# Mutating an antibody against a KTSC domain

The target is a KTSC domain-containing protein from Mesorhizobium, and the binder is an antibody Fv.

Target sequence: MPSTSIRKTEYDPDRRILSVWFVATGKRYEFEGVPPETFAAFRAAFAKGRYFNDHIRNNFRYHLVASDSDPG

Starting design: VH: QVQLVQSGAEVKKPGASVKVSCKASGYTFTDYYMHWVRQAPGQGLEWMGWINPNTGRTNYAQKVQGRVTMTADTSTSTAYMDLRSLRSDDTAVYYCARDNFEYGMDVWGQGTTVTVSS VL: DIVMTQTPLSLSVTPGQPASISCKSSQSELDLYVSSTLYWYLQKPGQPPQLLIYEVSDRASGVPDRFSGSGSGTDFTLKISRVEAEDVGIYYCMQKVNVIYTFGQGTKVEIK

Predicted structure:
């Protein structure tokens, strides 16, 4: 079973919303209230899956973005 | 090959404590949360809590809050569940299960039978 | 506290026939934005549980396509299009809401 692998991230600093796309499923999740410094540390992390588990998962409310089932 | 191997069966008296171990192999131990789930004889599954082995952060089910401690030893890739002040209704099979964010509890240990009787 | 209610609690199925298991959450539907999702597990006789379905409808690796999950809000369903002898066991739904995980009481599936 693959470990958590992150395909890409995007951050909206005005709304403080972090988007995370996972490699295995292609799914996108939006995390709310993420401080800019948390995003900067996440982007700089060598092991992004581990950073996610330690600092993002279970620290911010989130939802799955259903529209990201599209190819683009 | 991903595997979770648990410690052997335990027989305890009421009021005692039990500590069950769960040794992980075949994956990076600190990349996955670990859950503990128990099952009383003839009954369903009951979630007890999780630990992030990398940070030691835990969260416990309300029913066992105050009696359970979950720990992880990253040098041996082993998770532990310590249940104190045992009662007869703590008699159950105790499972560890690894979890990631998307897949949930995807790999389970073989279970550890804990019997609490006077 | 969230309660997951499964129906039926027991199901006896002729081989080759479909089966359907319902799982209903006591969680408020207004809190759909709360970090929640639904899983299905099968516990075959004498074995630990195994993951069948994650994120409501996605099959775990190696799970046959005769298993399908669906639902939203507080109402979820597991369907087996054609029950086989190897499908015997107890099926559990489990809901994750934030940091809390709650199993349903289980549905025993038998072959008649």
């Amino acid at each position: 079973m693959p470990s958590t692998s992150i395909r890409k991230t995007e951050y909206d600093p005005d709304r403080r919303i972090l988007s995370v796309w996972f490699v295995a499923t292609g799914k996108r999740y939006e995390f709310e209230g993420v401080p800019p410094e948390t995003f900067a540390a996440f982007r700089a992390a060598f092991a992004k899956g581990r950073y996610f588990n330690d600092h993002i998962r279970n620290n911010f409310r989130y939802h799955l973005v259903a529209s990201d089932s599209d190819p683009g | 090959q991903v595997q979770l191997v648990q410690s052997g069966a335990e027989v305890k008296k009421p009021g005692a404590s039990v500590k069950v171990s769960c040794k992980a192999s075949g994956y990076t131990f600190t990349d996955y949360y670990m859950h503990w789930v128990r099952q009383a004889p003839g009954q369903g599954l009951e979630w007890m809590g999780w630990i992030n082995p990398n940070t030691g952060r835990t969260n416990y089910a309300q029913k066992v809050q105050g009696r359970v401690t979950m720990t992880a030893d990253t040098s041996t890739s082993t998770a532990y569940m310590d249940l104190r002040s045992l009662r007869s209704d703590d008699t159950a099979v105790y499972y560890c299960a690894r979890d990631n964010f998307e897949y949930g509890m995807d790999v389970w240990g073989q279970g550890t039978t804990v019997t609490v009787s006077s | 506290d969230i309660v997951m209610t499964q129906t039926p609690l027991s199901l006896s199925v002729t081989p080759g026939q479909p089966a359907s298991i319902s799982c209903k959450s006591s969680q408020s539907e207004l809190d759909l934005y709360v970090s929640s999702t639904l899983y299905w597990y099968l516990q075959k006789p004498g074995q630990p549980p195994q993951l069948l379905i994650y994120e409501v409808s996605d099959r775990a690796s190696g799970v046959p396509d005769r298993f399908s999950g669906s639902g939203s809000g507080t109402d979820f369903t597991l369907k087996i299009s054609r029950v086989e002898a190897e499908d015997v066991g107890i099926y559990y739904c489990m809901q994750k809401v934030n940091v809390i995980y709650t199993f349903g009481q289980g549905t025993k599936v038998e072959i008649k």

The site spans the target's strand residues F22, K27, Y29, F31 and Y62, a helix carrying R50, F52, N53 and D54, and loop residues including T25, R57 and N58. Numbering is sequential along each chain.

All structures and binding outcomes here are computed predictions, not laboratory measurements. Each mutant is compared with the reference, the best design so far, and its mutations carry forward only if it improves on that design.

## Heavy-chain D31G and light-chain Y101N

Heavy-chain D31 forms a salt bridge with target R50, and light-chain Y101 hydrogen-bonds to target R57. With both replaced, predicted affinity is lower. The mutant has no reliable pose, but glycine cannot make the salt bridge and asparagine probably falls short of its partner.

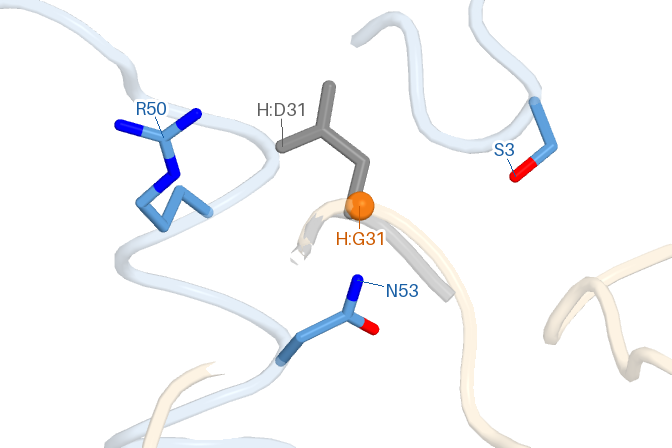
Heavy-chain D31G beside target S3, R50 and N53, with the old side chain gray, the new orange and the target blue. Throughout, dashed lines are the polar contacts of just the one model drawn; only those that persist from model to model count as bonds in the text.

## Heavy-chain T55H and F101Y

Heavy-chain T55 rests against target D54, while heavy-chain F101 nestles among target F22, Y29, F31, F52, R57 and Y62. Predicted affinity is far lower, and the binding mode is uncertain. That largely aromatic pocket may have no room for tyrosine's polar hydroxyl.

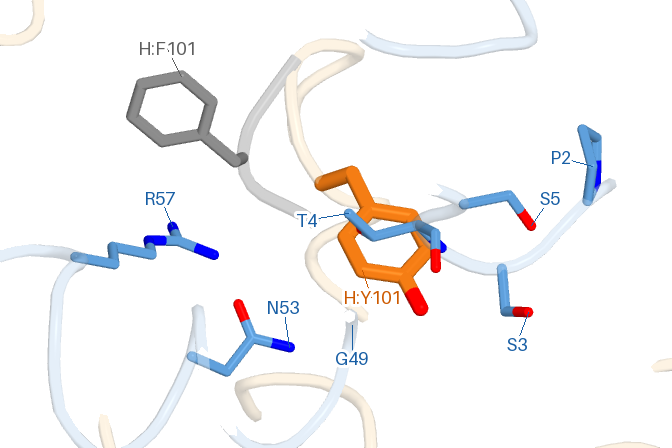
Heavy-chain F101Y, overlaid on the reference pose, near target S5, G49, N53 and R57.

## Heavy-chain R98Y and light-chain S61Q

Both original residues only graze target M1. Predicted affinity is essentially unchanged. Neither replacement keeps a steady contact, and heavy-chain Y32 and R57 loosen their hold on target S3 and N58, respectively, suggesting these contacts are secondary.

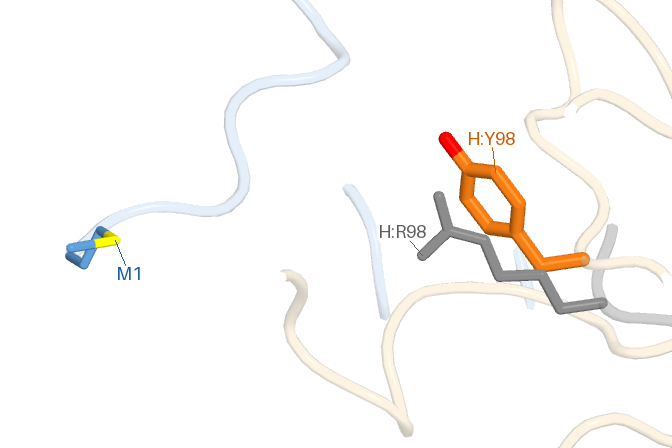
Heavy-chain R98Y with target M1.

## Heavy-chain D31W and light-chain S35I

Heavy-chain D31 pairs with target R50, and light-chain S35 hydrogen-bonds to the backbone of target Y62. This mutant has lower predicted affinity. Tryptophan lies against target P2 and R50, isoleucine finds no lasting partner, and light-chain K96 loses its bond to target Y62. Extra bulk seems a poor substitute for these polar interactions.

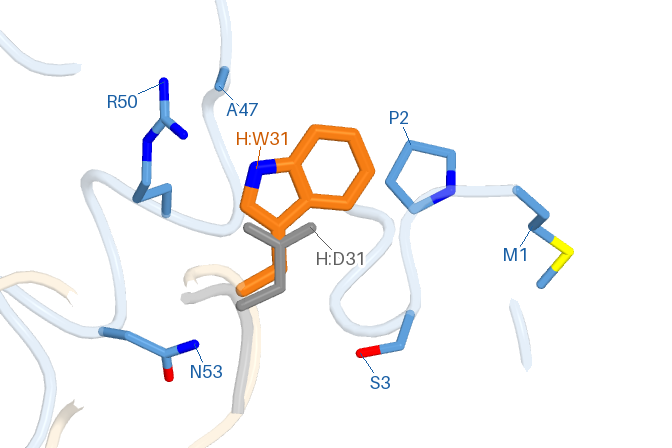
Heavy-chain D31W near target P2, R50 and N53.

## Heavy-chain Y33R and light-chain Y33F

Heavy-chain Y33 sits against target N53 and R57, hydrogen-bonding to the target's N53 backbone and N58. Light-chain Y33 merely brushes target E32, R61 and Y62. Predicted affinity falls sharply, with no dependable pose. The heavy-chain change is the likelier cause, since it puts a positive charge beside target R57.

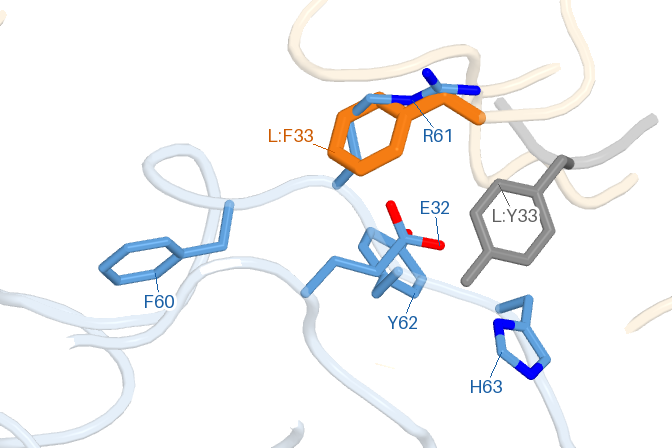
Light-chain Y33F, overlaid on the reference pose, near target E32, R61 and Y62.

## Heavy-chain E102M and light-chain E55W

Heavy-chain E102 touches target F22 and hydrogen-bonds to target T25. Light-chain E55 makes a salt bridge with target K27 and a hydrogen bond to target Y29. Replacing both gives far lower predicted affinity. The pose is unresolved, but hydrophobic side chains probably leave the polar partners unsatisfied.

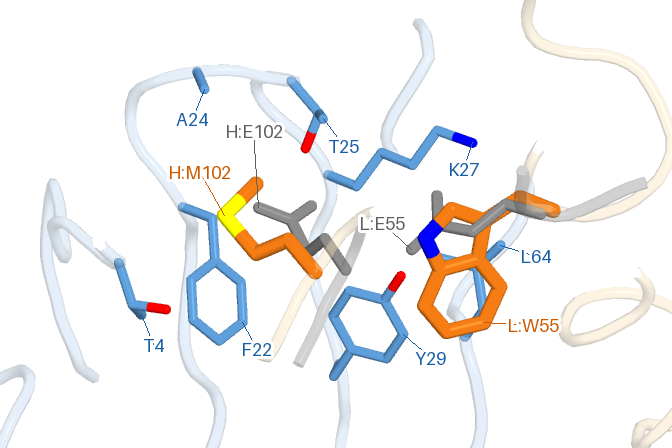
Heavy-chain E102M and light-chain E55W, overlaid on the reference pose, near target F22, T25, K27 and Y29.

## Heavy-chain N100R and light-chain N98G

Heavy-chain N100 skims target P2, S3, T4 and R57, and light-chain N98 just reaches target N58. Predicted affinity is higher, so both mutations enter the reference.

The arginine only grazes target A24 and R57, and the glycine makes no steady contact. Light-chain E55 settles against target Y29, while heavy-chain R57 releases target N58 and heavy-chain E102 loses its bond to target T25. These contacts do not readily explain the gain.

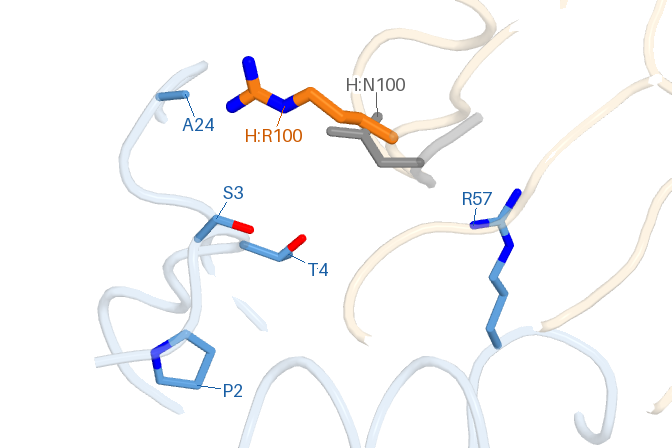
Heavy-chain N100R near target P2, S3, T4, A24 and R57.

## Heavy-chain N54Q and light-chain V99N

Heavy-chain N54 touches target R50 and hydrogen-bonds to target D54, while light-chain V99 leans on target N58. The result is far lower predicted affinity and no trustworthy pose. Glutamine's extra length may misplace the amide, or asparagine may fit less snugly than valine.

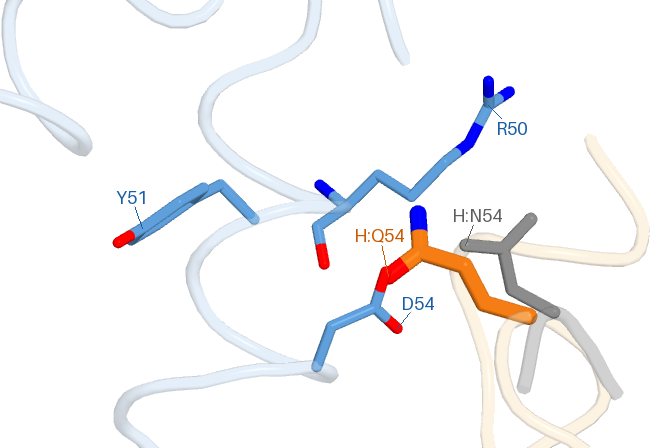
Heavy-chain N54Q, overlaid on the reference pose, near target R50, Y51 and D54.

## Heavy-chain Y33G and T55D

Heavy-chain Y33 engages target N53, R57 and N58, and heavy-chain T55 adjoins target D54. Predicted affinity is much lower, and the antibody cannot be placed reliably. Glycine removes the ring and its hydroxyl, while the new aspartate probably repels target D54.

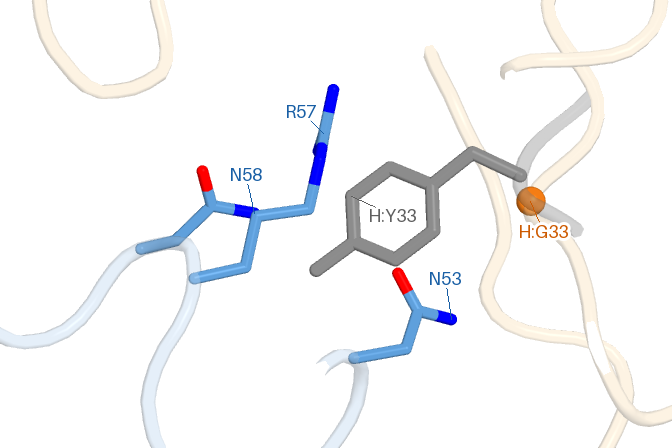
Heavy-chain Y33G with target N53, R57 and N58.

## Heavy-chain T30Y and light-chain Y54Q

Heavy-chain T30 hydrogen-bonds to target R50, and light-chain Y54, a framework residue, rests on target T25. Together the mutations leave predicted affinity far lower, without a clear pose. Crowding at the first position or lost ring packing at the second could be responsible.

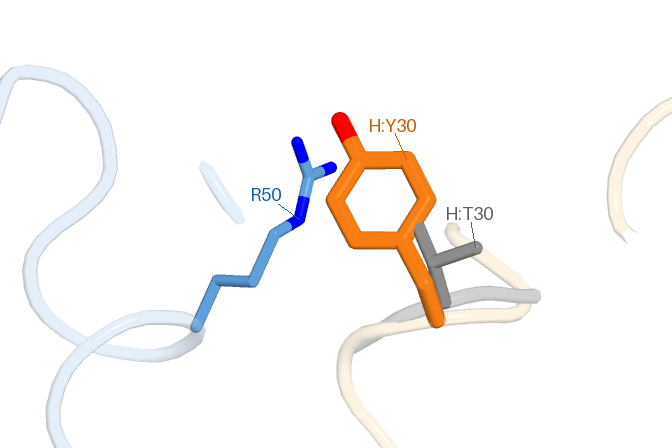
Heavy-chain T30Y, overlaid on the reference pose, beside target R50.

## Light-chain Y33K and T37S

In the reference, light-chain Y33 lies against target R61 and makes a backbone hydrogen bond with it, while light-chain T37 has no stable contact. Predicted affinity rises, and this mutant becomes the reference.

Lysine and serine only brush target R61 and Y62, respectively, but heavy-chain R57 regains its bond to the backbone of target N58. The benefit may be indirect, through how the loops sit.

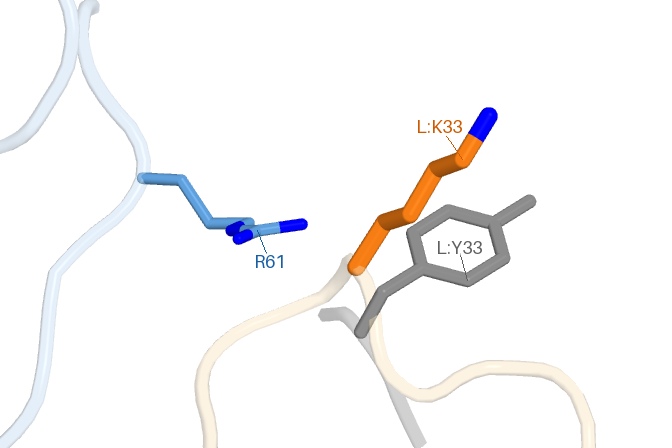
Light-chain Y33K beside target R61.

## Heavy-chain D31T and R100L

Heavy-chain D31 now bonds to the target's S3 backbone as well as pairing with target R50. Heavy-chain R100 lightly touches target A24 and R57. Predicted affinity comes out lower. Threonine still meets target R50, and leucine contacts target S3 and T4, but this packing probably cannot repay the lost salt bridge.

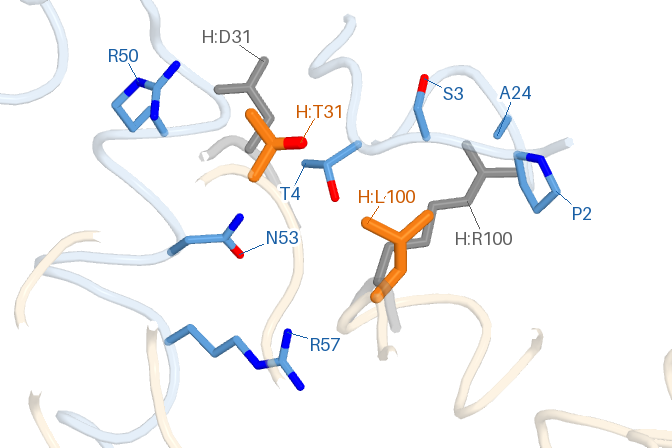
Heavy-chain D31T and R100L near target S3, T4, R50 and R57.

## Heavy-chain E102Y and light-chain K33E

Heavy-chain E102 lies against target F22 and T25, and light-chain K33 skims target R61. This pair has far lower predicted affinity. With no credible pose the cause is unclear, though tyrosine may be too bulky beside the aromatic pocket.

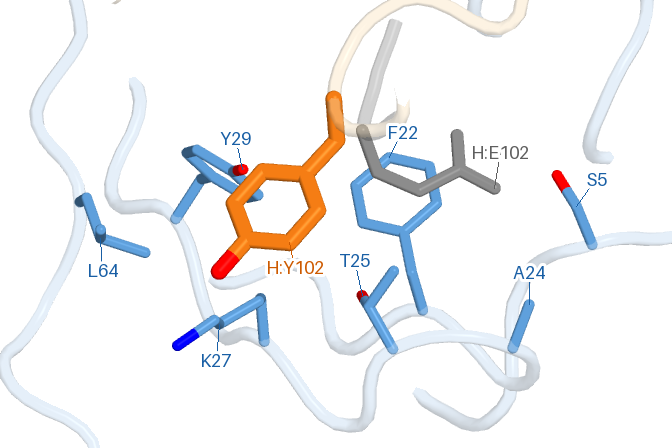
Heavy-chain E102Y, overlaid on the reference pose, near target F22, T25 and Y29.

## Heavy-chain T28D and light-chain Y101H

Heavy-chain T28 scarcely reaches target M1 and R50, while light-chain Y101 hydrogen-bonds to target R57. Predicted affinity holds about level. Aspartate gains a salt bridge with target R50, but histidine has no steady partner and light-chain K96 loses its bond to target Y62. Gain and loss may cancel.

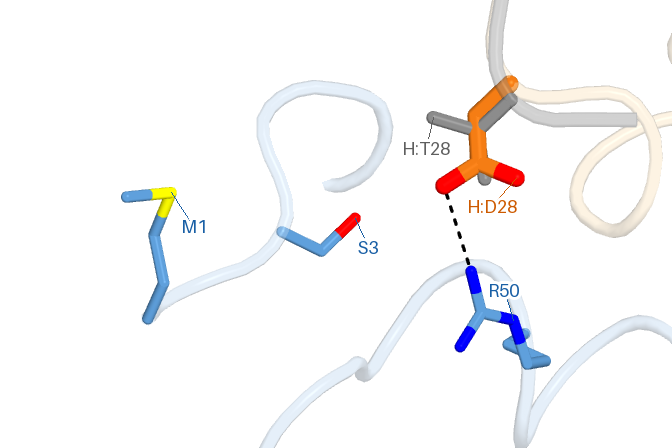
Heavy-chain T28D with target M1, S3 and R50.

## Heavy-chain T55H and light-chain G98Y

Heavy-chain T55 contacts target D54, and light-chain G98 sits at the fringe of target N58. Here predicted affinity is lower. Histidine and tyrosine rest against those respective residues and hydrogen-bond to their backbones, so the contacts do not explain the drop.

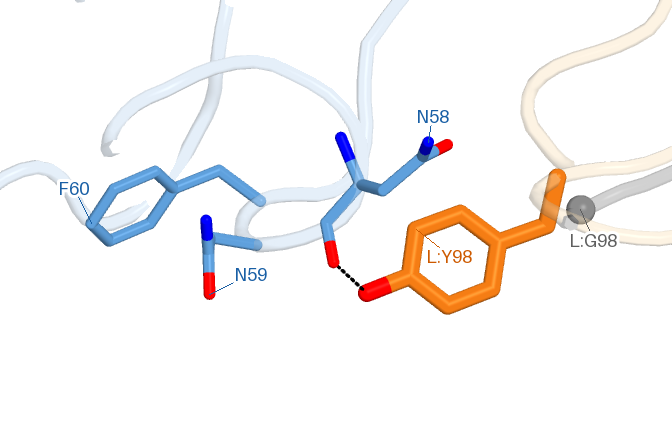
Light-chain G98Y near target N58, N59 and F60.

## Heavy-chain F101R and light-chain G98A

Heavy-chain F101 fills the target's aromatic pocket, whereas light-chain G98 hardly meets target N58. Predicted affinity drops steeply, and no convincing pose emerges. Burying a positive charge next to target R57 is probably more costly than adding alanine's methyl group.

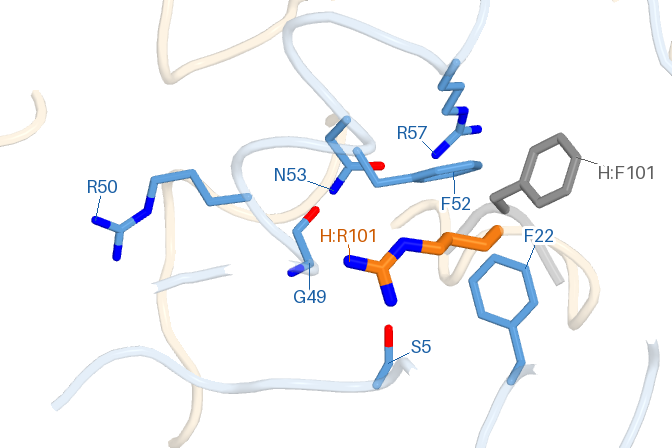
Heavy-chain F101R, overlaid on the reference pose, near target F22, F52 and R57.

## Light-chain V34Y and S35M

Light-chain V34 grazes target R61, and light-chain S35 bonds to the backbone of target Y62. Predicted affinity is about the same, so the reference stays. Tyrosine hydrogen-bonds to target E32 and lies against target R61, Y62 and H63, while methionine makes no lasting contact. The new ring may offset the lost serine bond.

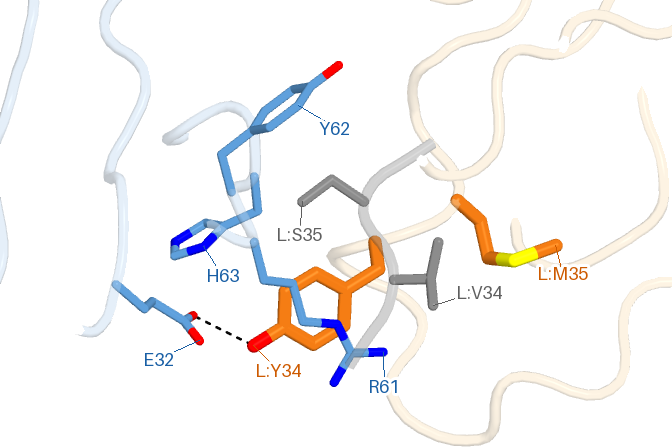
Light-chain V34Y and S35M near target E32, R61, Y62 and H63, with the reference overlaid on the new pose.

## Heavy-chain N100R with light-chain Y33K, T37S and N98G

The best design carries these four mutations. Its predicted affinity is far higher than the starting design's, and its interface is modelled with moderate confidence.

Final design: VH: QVQLVQSGAEVKKPGASVKVSCKASGYTFTDYYMHWVRQAPGQGLEWMGWINPNTGRTNYAQKVQGRVTMTADTSTSTAYMDLRSLRSDDTAVYYCARDRFEYGMDVWGQGTTVTVSS VL: DIVMTQTPLSLSVTPGQPASISCKSSQSELDLKVSSSLYWYLQKPGQPPQLLIYEVSDRASGVPDRFSGSGSGTDFTLKISRVEAEDVGIYYCMQKVGVIYTFGQGTKVEIK

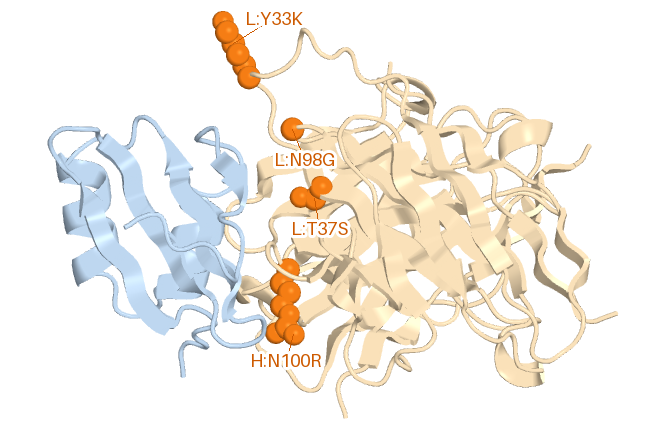
The final complex, with the target pale blue, the binder pale orange and the mutated side chains as orange spheres.

## What this target wants from a binder

The predictions favor phenylalanine at heavy-chain 101 for the aromatic pocket, tyrosine at heavy-chain 33 against target N53, R57 and N58, and aspartate at heavy-chain 31 opposite target R50. They also favor keeping compact polar residues along the target helix (heavy-chain T30, N54 and T55) and glutamates near target T25, K27 and Y29 (heavy-chain E102 and light-chain E55). Mutations come in pairs, so each assignment is an inference.

Predicted gains come at the margins, with arginine at heavy-chain 100 and lysine, serine and glycine at light-chain 33, 37 and 98. The predictions argue against polar or charged groups in the pocket, an acid beside target D54, and hydrophobic replacements for salt bridges. Added contacts alone do not guarantee higher predicted affinity.